# Designing a minibinder for a YqcC-like protein

The target is a YqcC-like domain-containing protein from Pseudomonadota, and the sequence shown may be just one domain of it. The site spans helical surfaces rich in alanine and glycine, with nearby loops and a scattering of charged side chains.

Target: MQQQSLTELLDNIEAELRRLRYLVGEPTLPAGVSSAFGYGQVSFEQWLGHVFLPNARAAVASNELPGSSHVAGAAVRNLDGADEADTLLGLLAAFDAKINRLGATQGPSRGA

Starting binder, 93 residues: GVLPMDFSEFLKSLSDEELDEFFSMVKNRRRSFYIYMANLLEFADPEERKEIINAFKEVFEERKKGKLEGDEAEAIEDFFDFLEEQIRELENQ

In silico complex, binder last:
């Protein structure tokens, strides 16, 4: 059974975002508080490339992963009608599944 | 694996508007929702698949009360038939 690493999944997600033209150039929206500045003022497609992707990469690099992820559920609602995004939707679902499975192994009473 | 989060808890955390969007996608036979569900089932184990299906049944039962028009009931039945067929295919490999 092939299991892609989180880094490999994010690389594939980035490649799809660029193929679809949802991300062109470098992500220009900063992570964190500056990302909140861009939220609501950008399309979901732009949010994926400029906010989600750099934040997810930072979380993976720092090993400070969220306890759960449901980006694919948001994507299915926001990208409905874009058949060219099928591969992206599958990659986001794989990313969610991996984050959620890792979160389950950490348990709710994880201490400091 | 362990179910990473109770999928029922995830669905219950969504707003009524978000749940209405999922329900509308089923009633209108949206291709993207079928792909999303196929992916969810593929990445789940058999126990998780049961939990996913039951969570959607529970949420949609509350939305079905006295409000279906035309072929919407058929679309909902077709959706769950699709999910059961997908599970059969995944588990008979």
């Amino acid at each position: 059974m092939q299991q892609q690493s989180l880094t490999e999944l994010l690389d594939n997600i980035e490649a799809e975002l660029r193929r679809l033209r949802y991300l062109v150039g470098e992500p220009t929206l900063p992570a964190g508080v500056s990302s909140a500045f861009g939220y609501g003022q950008v399309s979901f497609e732009q949010w994926l490339g400029h906010v989600f992707l750099p934040n997810a990469r930072a979380a993976v690099a720092s090993n400070e992963l969220p306890g759960s992820s449901h980006v694919a559920g948001a994507a299915v609602r926001n990208l409905d009608g874009a058949d060219e995004a099928d591969t992206l939707l599958g990659l986001l679902a794989a990313f969610d599944a991996k984050i959620n499975r890792l979160g389950a192994t950490q348990g709710p009473s994880r201490g400091a | 694996g362990v179910l990473p989060m109770d999928f029922s808890e995830f669905l219950k955390s969504l707003s009524d508007e978000e749940l209405d969007e999922f329900f509308s996608m089923v009633k209108n036979r949206r291709r993207s929702f079928y792909i999303y569900m196929a992916n969810l089932l593929e990445f789940a184990d058999p126990e998780e698949r049961k939990e996913i299906i039951n969570a959607f049944k529970e949420v949609f039962e509350e939305r079905k009360k006295g409000k279906l028009e035309g072929d919407e009931a058929e679309a909902i039945e077709d959706f769950f038939d699709f999910l059961e067929e997908q599970i059969r295919e995944l588990e008979n490999q």

All structures and binding changes here come from computation, not experiment. Each trial makes one or more swaps in the parent, the best design so far, and is compared with it.

## Trial 1: S32R

What happens when arginine replaces S32, which sits in the binder's third helix and hydrogen-bonds to target D80?

Prediction: The variant is predicted to bind far worse, and no reliable complex emerges. Although arginine could complement an aspartate, it is probably too long for a spot where serine fits closely. The parent stays.

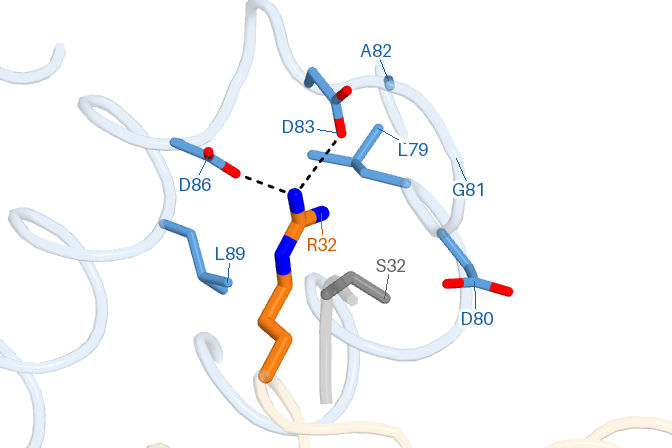
S32R near target D80, D83 and D86, with the old side chain in gray, the new one in orange and target residues in blue. Dashes in these pictures mark polar contacts in a single prediction; the description keeps to bonds found in a majority of the models.

## Trial 2: P4L/R30H

Binder loop residue P4 grazes target A104, while R30, in another loop, forms a salt bridge with target D80. How do leucine and histidine fare there?

Prediction: Much worse binding is expected, with the binder's placement uncertain. Mostly uncharged histidine would give up the salt bridge, but neither swap can be singled out. Both are dropped.

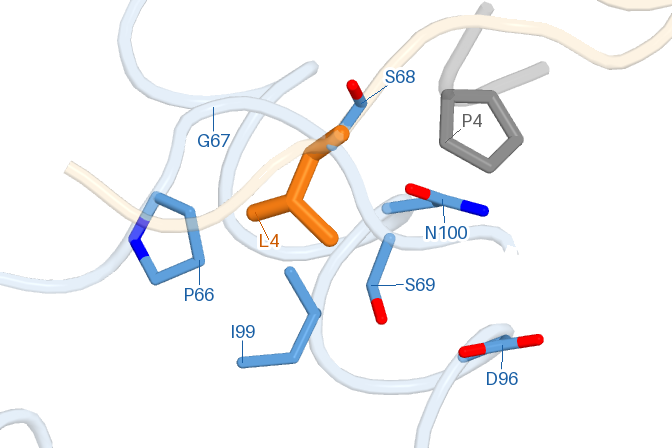
P4L, overlaid on the parent's pose, near target G67, S68 and N100.

## Trial 3: E18D/F43Y

E18, in the binder's second helix, pairs with target R77. F43, in the third, lies against target A93, A94 and A97 and makes a backbone hydrogen bond with R101. What follows from shortening the acid and adding a hydroxyl to the ring?

Prediction: The pair is predicted to bind far worse and yields no dependable structure. Aspartate may fall short, or the hydroxyl may suit the alanine patch poorly. Neither is kept.

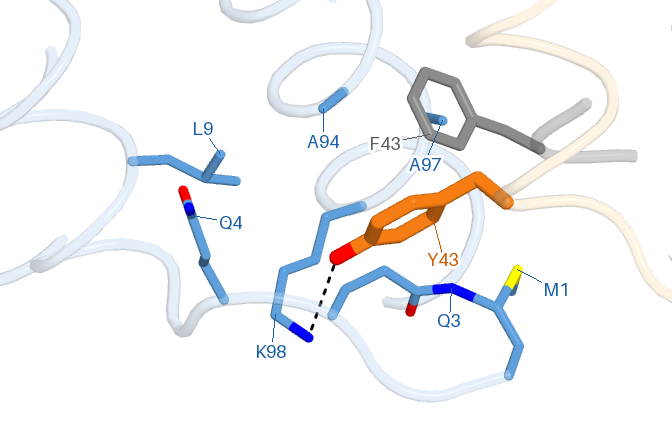
F43Y beside target A94, A97 and K98.

## Trial 4: S32W/N39E

In the binder's third helix, S32 hydrogen-bonds to target D80 and N39 rests on target A93. What do tryptophan and glutamate do here?

Prediction: Modelled binding is much worse, without a settled arrangement, so the parent stands. Tryptophan, like arginine, may crowd position 32, though placing a charge against alanine could also contribute.

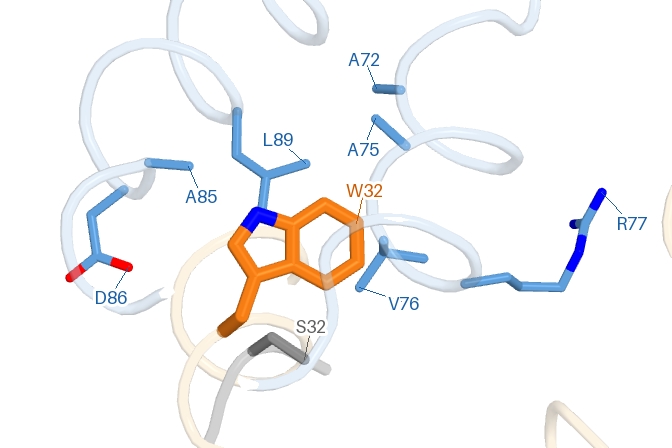
S32W, overlaid on the parent's pose, near target V76, D86 and L89.

## Trial 5: P4E

How does glutamate compare with P4, which brushes target A104 from the binder's opening loop?

Prediction: This variant is predicted to bind about as well as the parent, which is retained. E4 only skims target G103 and A104, suggesting that this peripheral position contributes little.

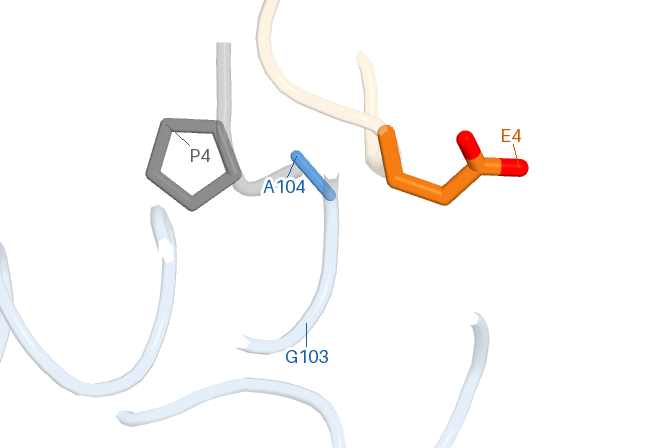
P4E near target G103 and A104, with the parent overlaid on the new pose.

## Trial 6: E21W/Y36I

Binder E21, in the second helix, forms a salt bridge with target R77. Y36, in the third, covers target A72, G73 and V76. What if they become tryptophan and isoleucine?

Prediction: Far worse binding is predicted, and the complex cannot be placed with confidence. Losing the charge pair or the broad tyrosine ring could each be responsible. Both swaps are discarded.

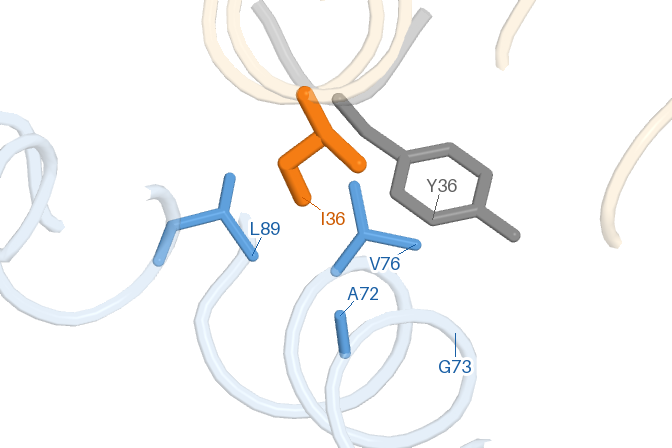
Y36I, overlaid on the parent's pose, beside target A72, G73 and V76.

## Trial 7: I35T

I35, in the binder's third helix, leans on target D86 and L89. How does threonine do in its place?

Prediction: It is expected to bind much worse, with no trustworthy pose, and is set aside. Threonine keeps the branched shape but is smaller and more polar, probably a poorer neighbor for leucine.

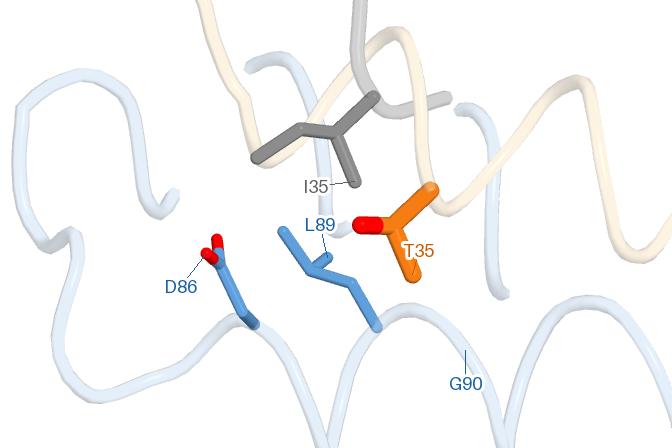
I35T beside target D86, L89 and G90.

## Trial 8: R31S

Near the start of the binder's third helix, R31 forms salt bridges with target D83 and D86. What is the effect of serine?

Prediction: Computed binding is far worse, leaving the structure in doubt and the parent in place. Serine has neither the charge nor the reach that these aspartates appear to need.

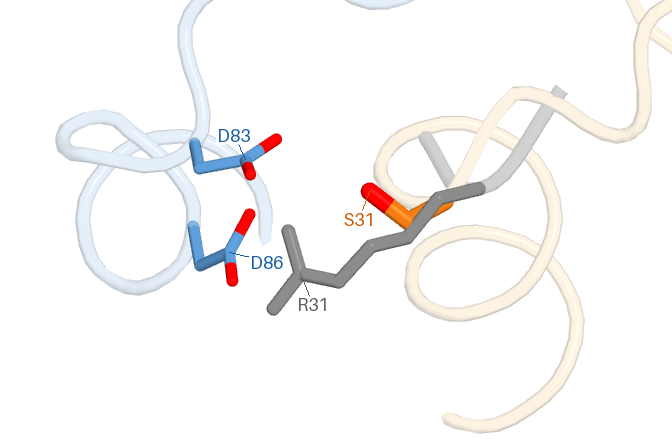
R31S, overlaid on the parent's pose, near target D83 and D86.

## Trial 9: F33V/F43W

In the binder's third helix, F33 touches target V76, and F43 covers target A93, A94 and A97, its backbone bonded to R101. What comes of shrinking one side chain and enlarging the other?

Prediction: The design is predicted to bind much worse and finds no convincing fit. Valine might leave a gap, or tryptophan might overfill the alanine patch. Neither swap carries forward.

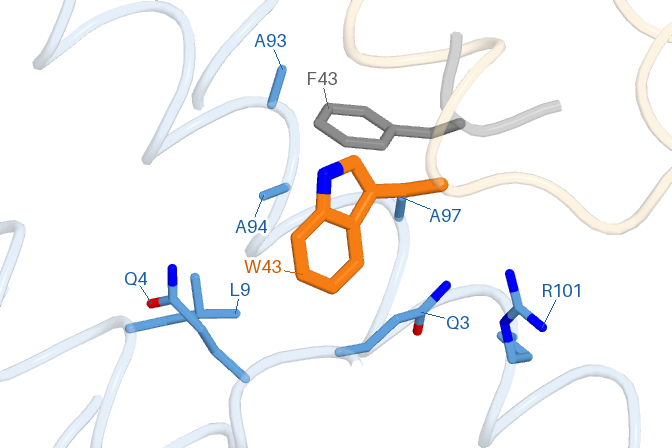
F43W near target A93, A94, A97 and R101.

## Trial 10: I35Q

How does glutamine compare with binder I35, the neighbor of target D86 and L89?

Prediction: The parent stays, as this variant is modelled to bind far worse, in no reliable orientation. Glutamine has ample length, so together with threonine it suggests that nonpolar character matters here.

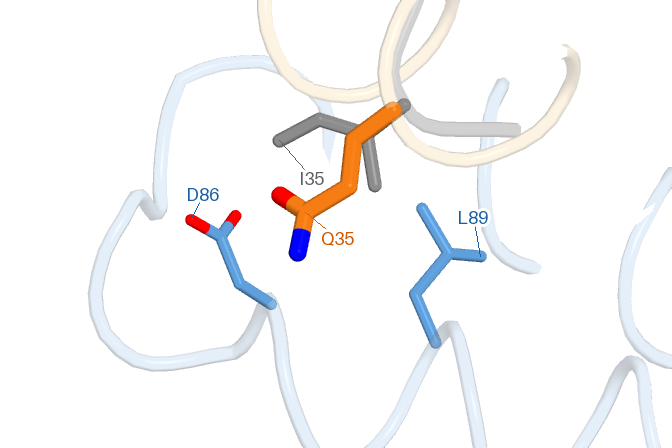
I35Q, overlaid on the parent's pose, beside target D86 and L89.

## Trial 11: G1W/I35N

G1, at the binder's tip, has no lasting target contact, while I35 meets target D86 and L89. What do tryptophan and asparagine bring?

Prediction: Much worse binding is predicted, with an uncertain complex, and both are dropped. Asparagine fits the pattern of polar replacements at position 35, although an effect of W1 cannot be excluded.

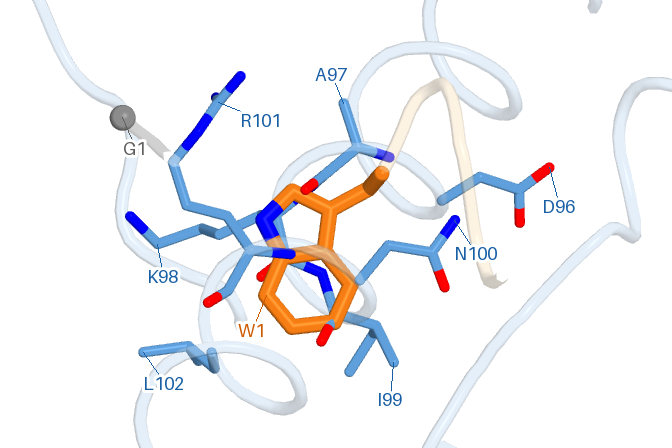
G1W, overlaid on the parent's pose, near target A97, N100 and R101.

## Trial 12: D6A

D6 lies in the binder's opening loop and makes no consistent contact with the target. What changes with alanine?

Prediction: D6A is predicted to bind far better and becomes the parent. A6 only grazes target H70, too little to explain the gain. Removing the charge may help the loop settle near the target.

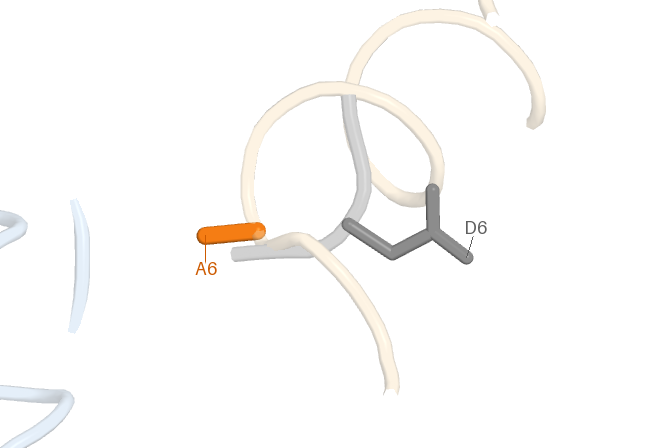
D6A, with no target residue close enough to be drawn.

## Trial 13: E21D

Binder E21 lies against target R77 and forms a salt bridge with it. How does the shorter aspartate perform?

Prediction: Better binding is expected, and the swap joins D6A in the parent. D21 keeps both the packing and the salt bridge. The contacts do not explain the gain, though a less flexible acid may pair at lower cost.

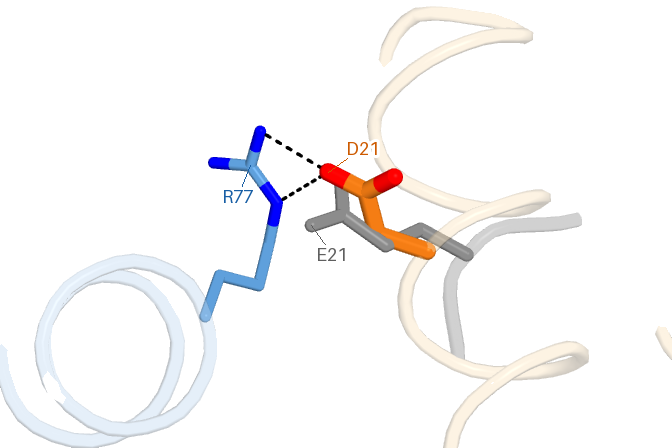
E21D beside target R77.

## Trial 14: V2P/F10W

V2, in the binder's opening loop, has no regular target partner, and F10, in the first helix, rests on target H70. What do proline and tryptophan do?

Prediction: Together they are predicted to bind better, and both enter the parent. P2 still lacks a partner, while W10 stays on H70. A larger ring may cover the histidine more fully, or proline may stiffen the loop; their effects are not separated.

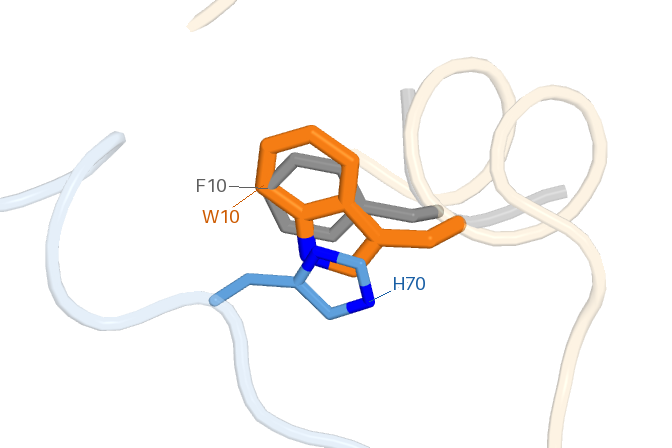
F10W beside target H70.

## Trial 15: Y36L

What happens when leucine replaces binder Y36, which spans target A72, G73 and V76?

Prediction: Modelled binding is far worse, so tyrosine stays. L36 touches A72 and V76 but misses G73. Binder W10 now reaches G73, and M5 makes backbone hydrogen bonds with target S68 and H70. However, binder D21 stops packing on R77, R31 stops packing on D83, and E48 loses its salt bridge to target R101. A flat ring probably seats the binder over glycine better than branched leucine or isoleucine can.

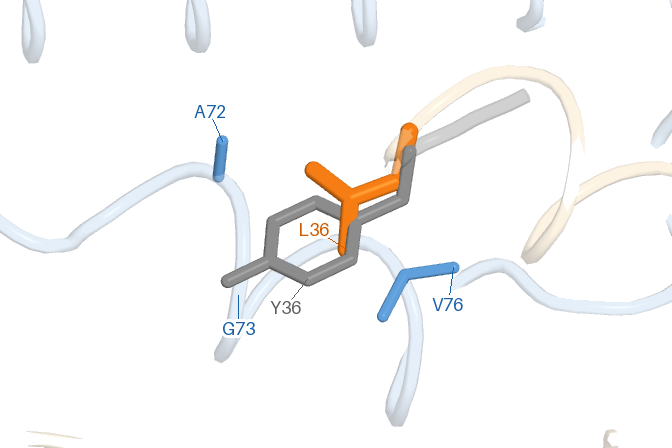
Y36L beside target A72, G73 and V76.

## Trial 16: R31L

Binder R31 pairs with target D83 and D86. How does nonpolar leucine compare?

Prediction: It is predicted to bind much worse and is not kept. L31 has no lasting target contact. Binder I35, which lacks steady contact with D86 in the current parent, now touches it, evidently without compensating. As with serine, the missing positive charge is the likely cause.

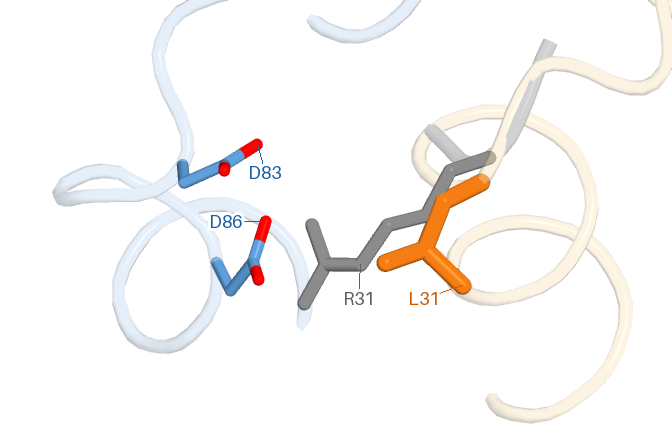
R31L near target D83 and D86.

## Trial 17: R30K/R31G

Binder R30 forms a salt bridge with target D80, as R31 does with D83 and D86. What results from lysine and glycine?

Prediction: Far worse binding is computed, and the parent stands. K30 touches D80 without a salt bridge, G31 has no steady partner, and binder S32 loses D80, although I35 gains D86. The polar network seems to unravel. Losing R31 may be enough, so lysine's share is unknown.

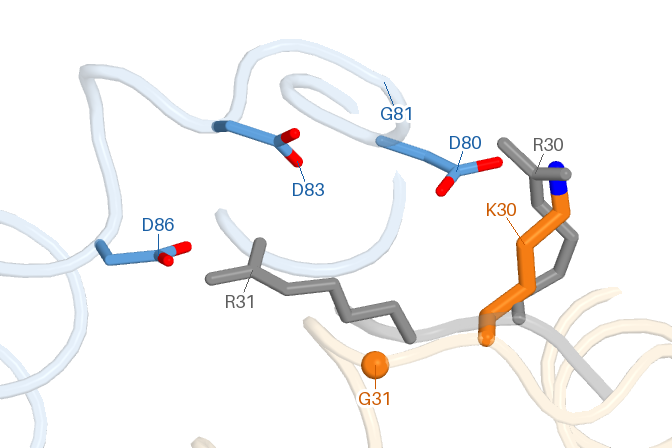
R30K/R31G near target D80, G81, D83 and D86.

## What does this target want from a binder?

The best design carries V2P/D6A/F10W/E21D. It is predicted to bind far better than the start, with a confidently modelled interface.

Final binder: GPLPMAFSEWLKSLSDEELDDFFSMVKNRRRSFYIYMANLLEFADPEERKEIINAFKEVFEERKKGKLEGDEAEAIEDFFDFLEEQIRELENQ

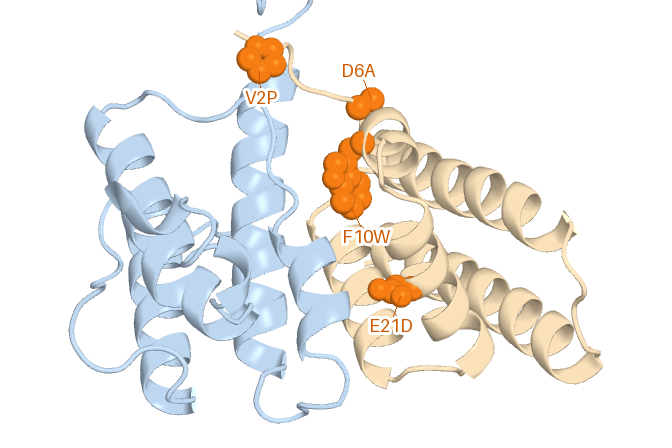
The final complex, with the target in pale blue, the binder in pale orange and side chains changed from the start as orange spheres.

The predictions favor charges that complement the target. Binder R31 serves target D83 and D86, while R30 and a small, hydrogen-bonding S32 serve D80. Acidic E18 and D21 meet target R77, and D45 and E48 meet R101.

They also favor aromatic rings over the shallow surfaces: binder Y36 on target A72, G73 and V76, F43 on the A93, A94 and A97 patch, and W10 on H70. Binder F22, M25 and F33 add packing around G73, V76 and R77. Position 35 appears to prefer a nonpolar side chain, although I35 makes no steady target contact in the final complex. At position 6, alanine is favored over aspartate.

The predictions argue against removing R31, putting bulk at position 32, making position 35 polar or trading Y36 for a branched aliphatic residue. Evidence for positions 10, 18, 30, 33, 39 and 43 is less certain, because they change only alongside other swaps.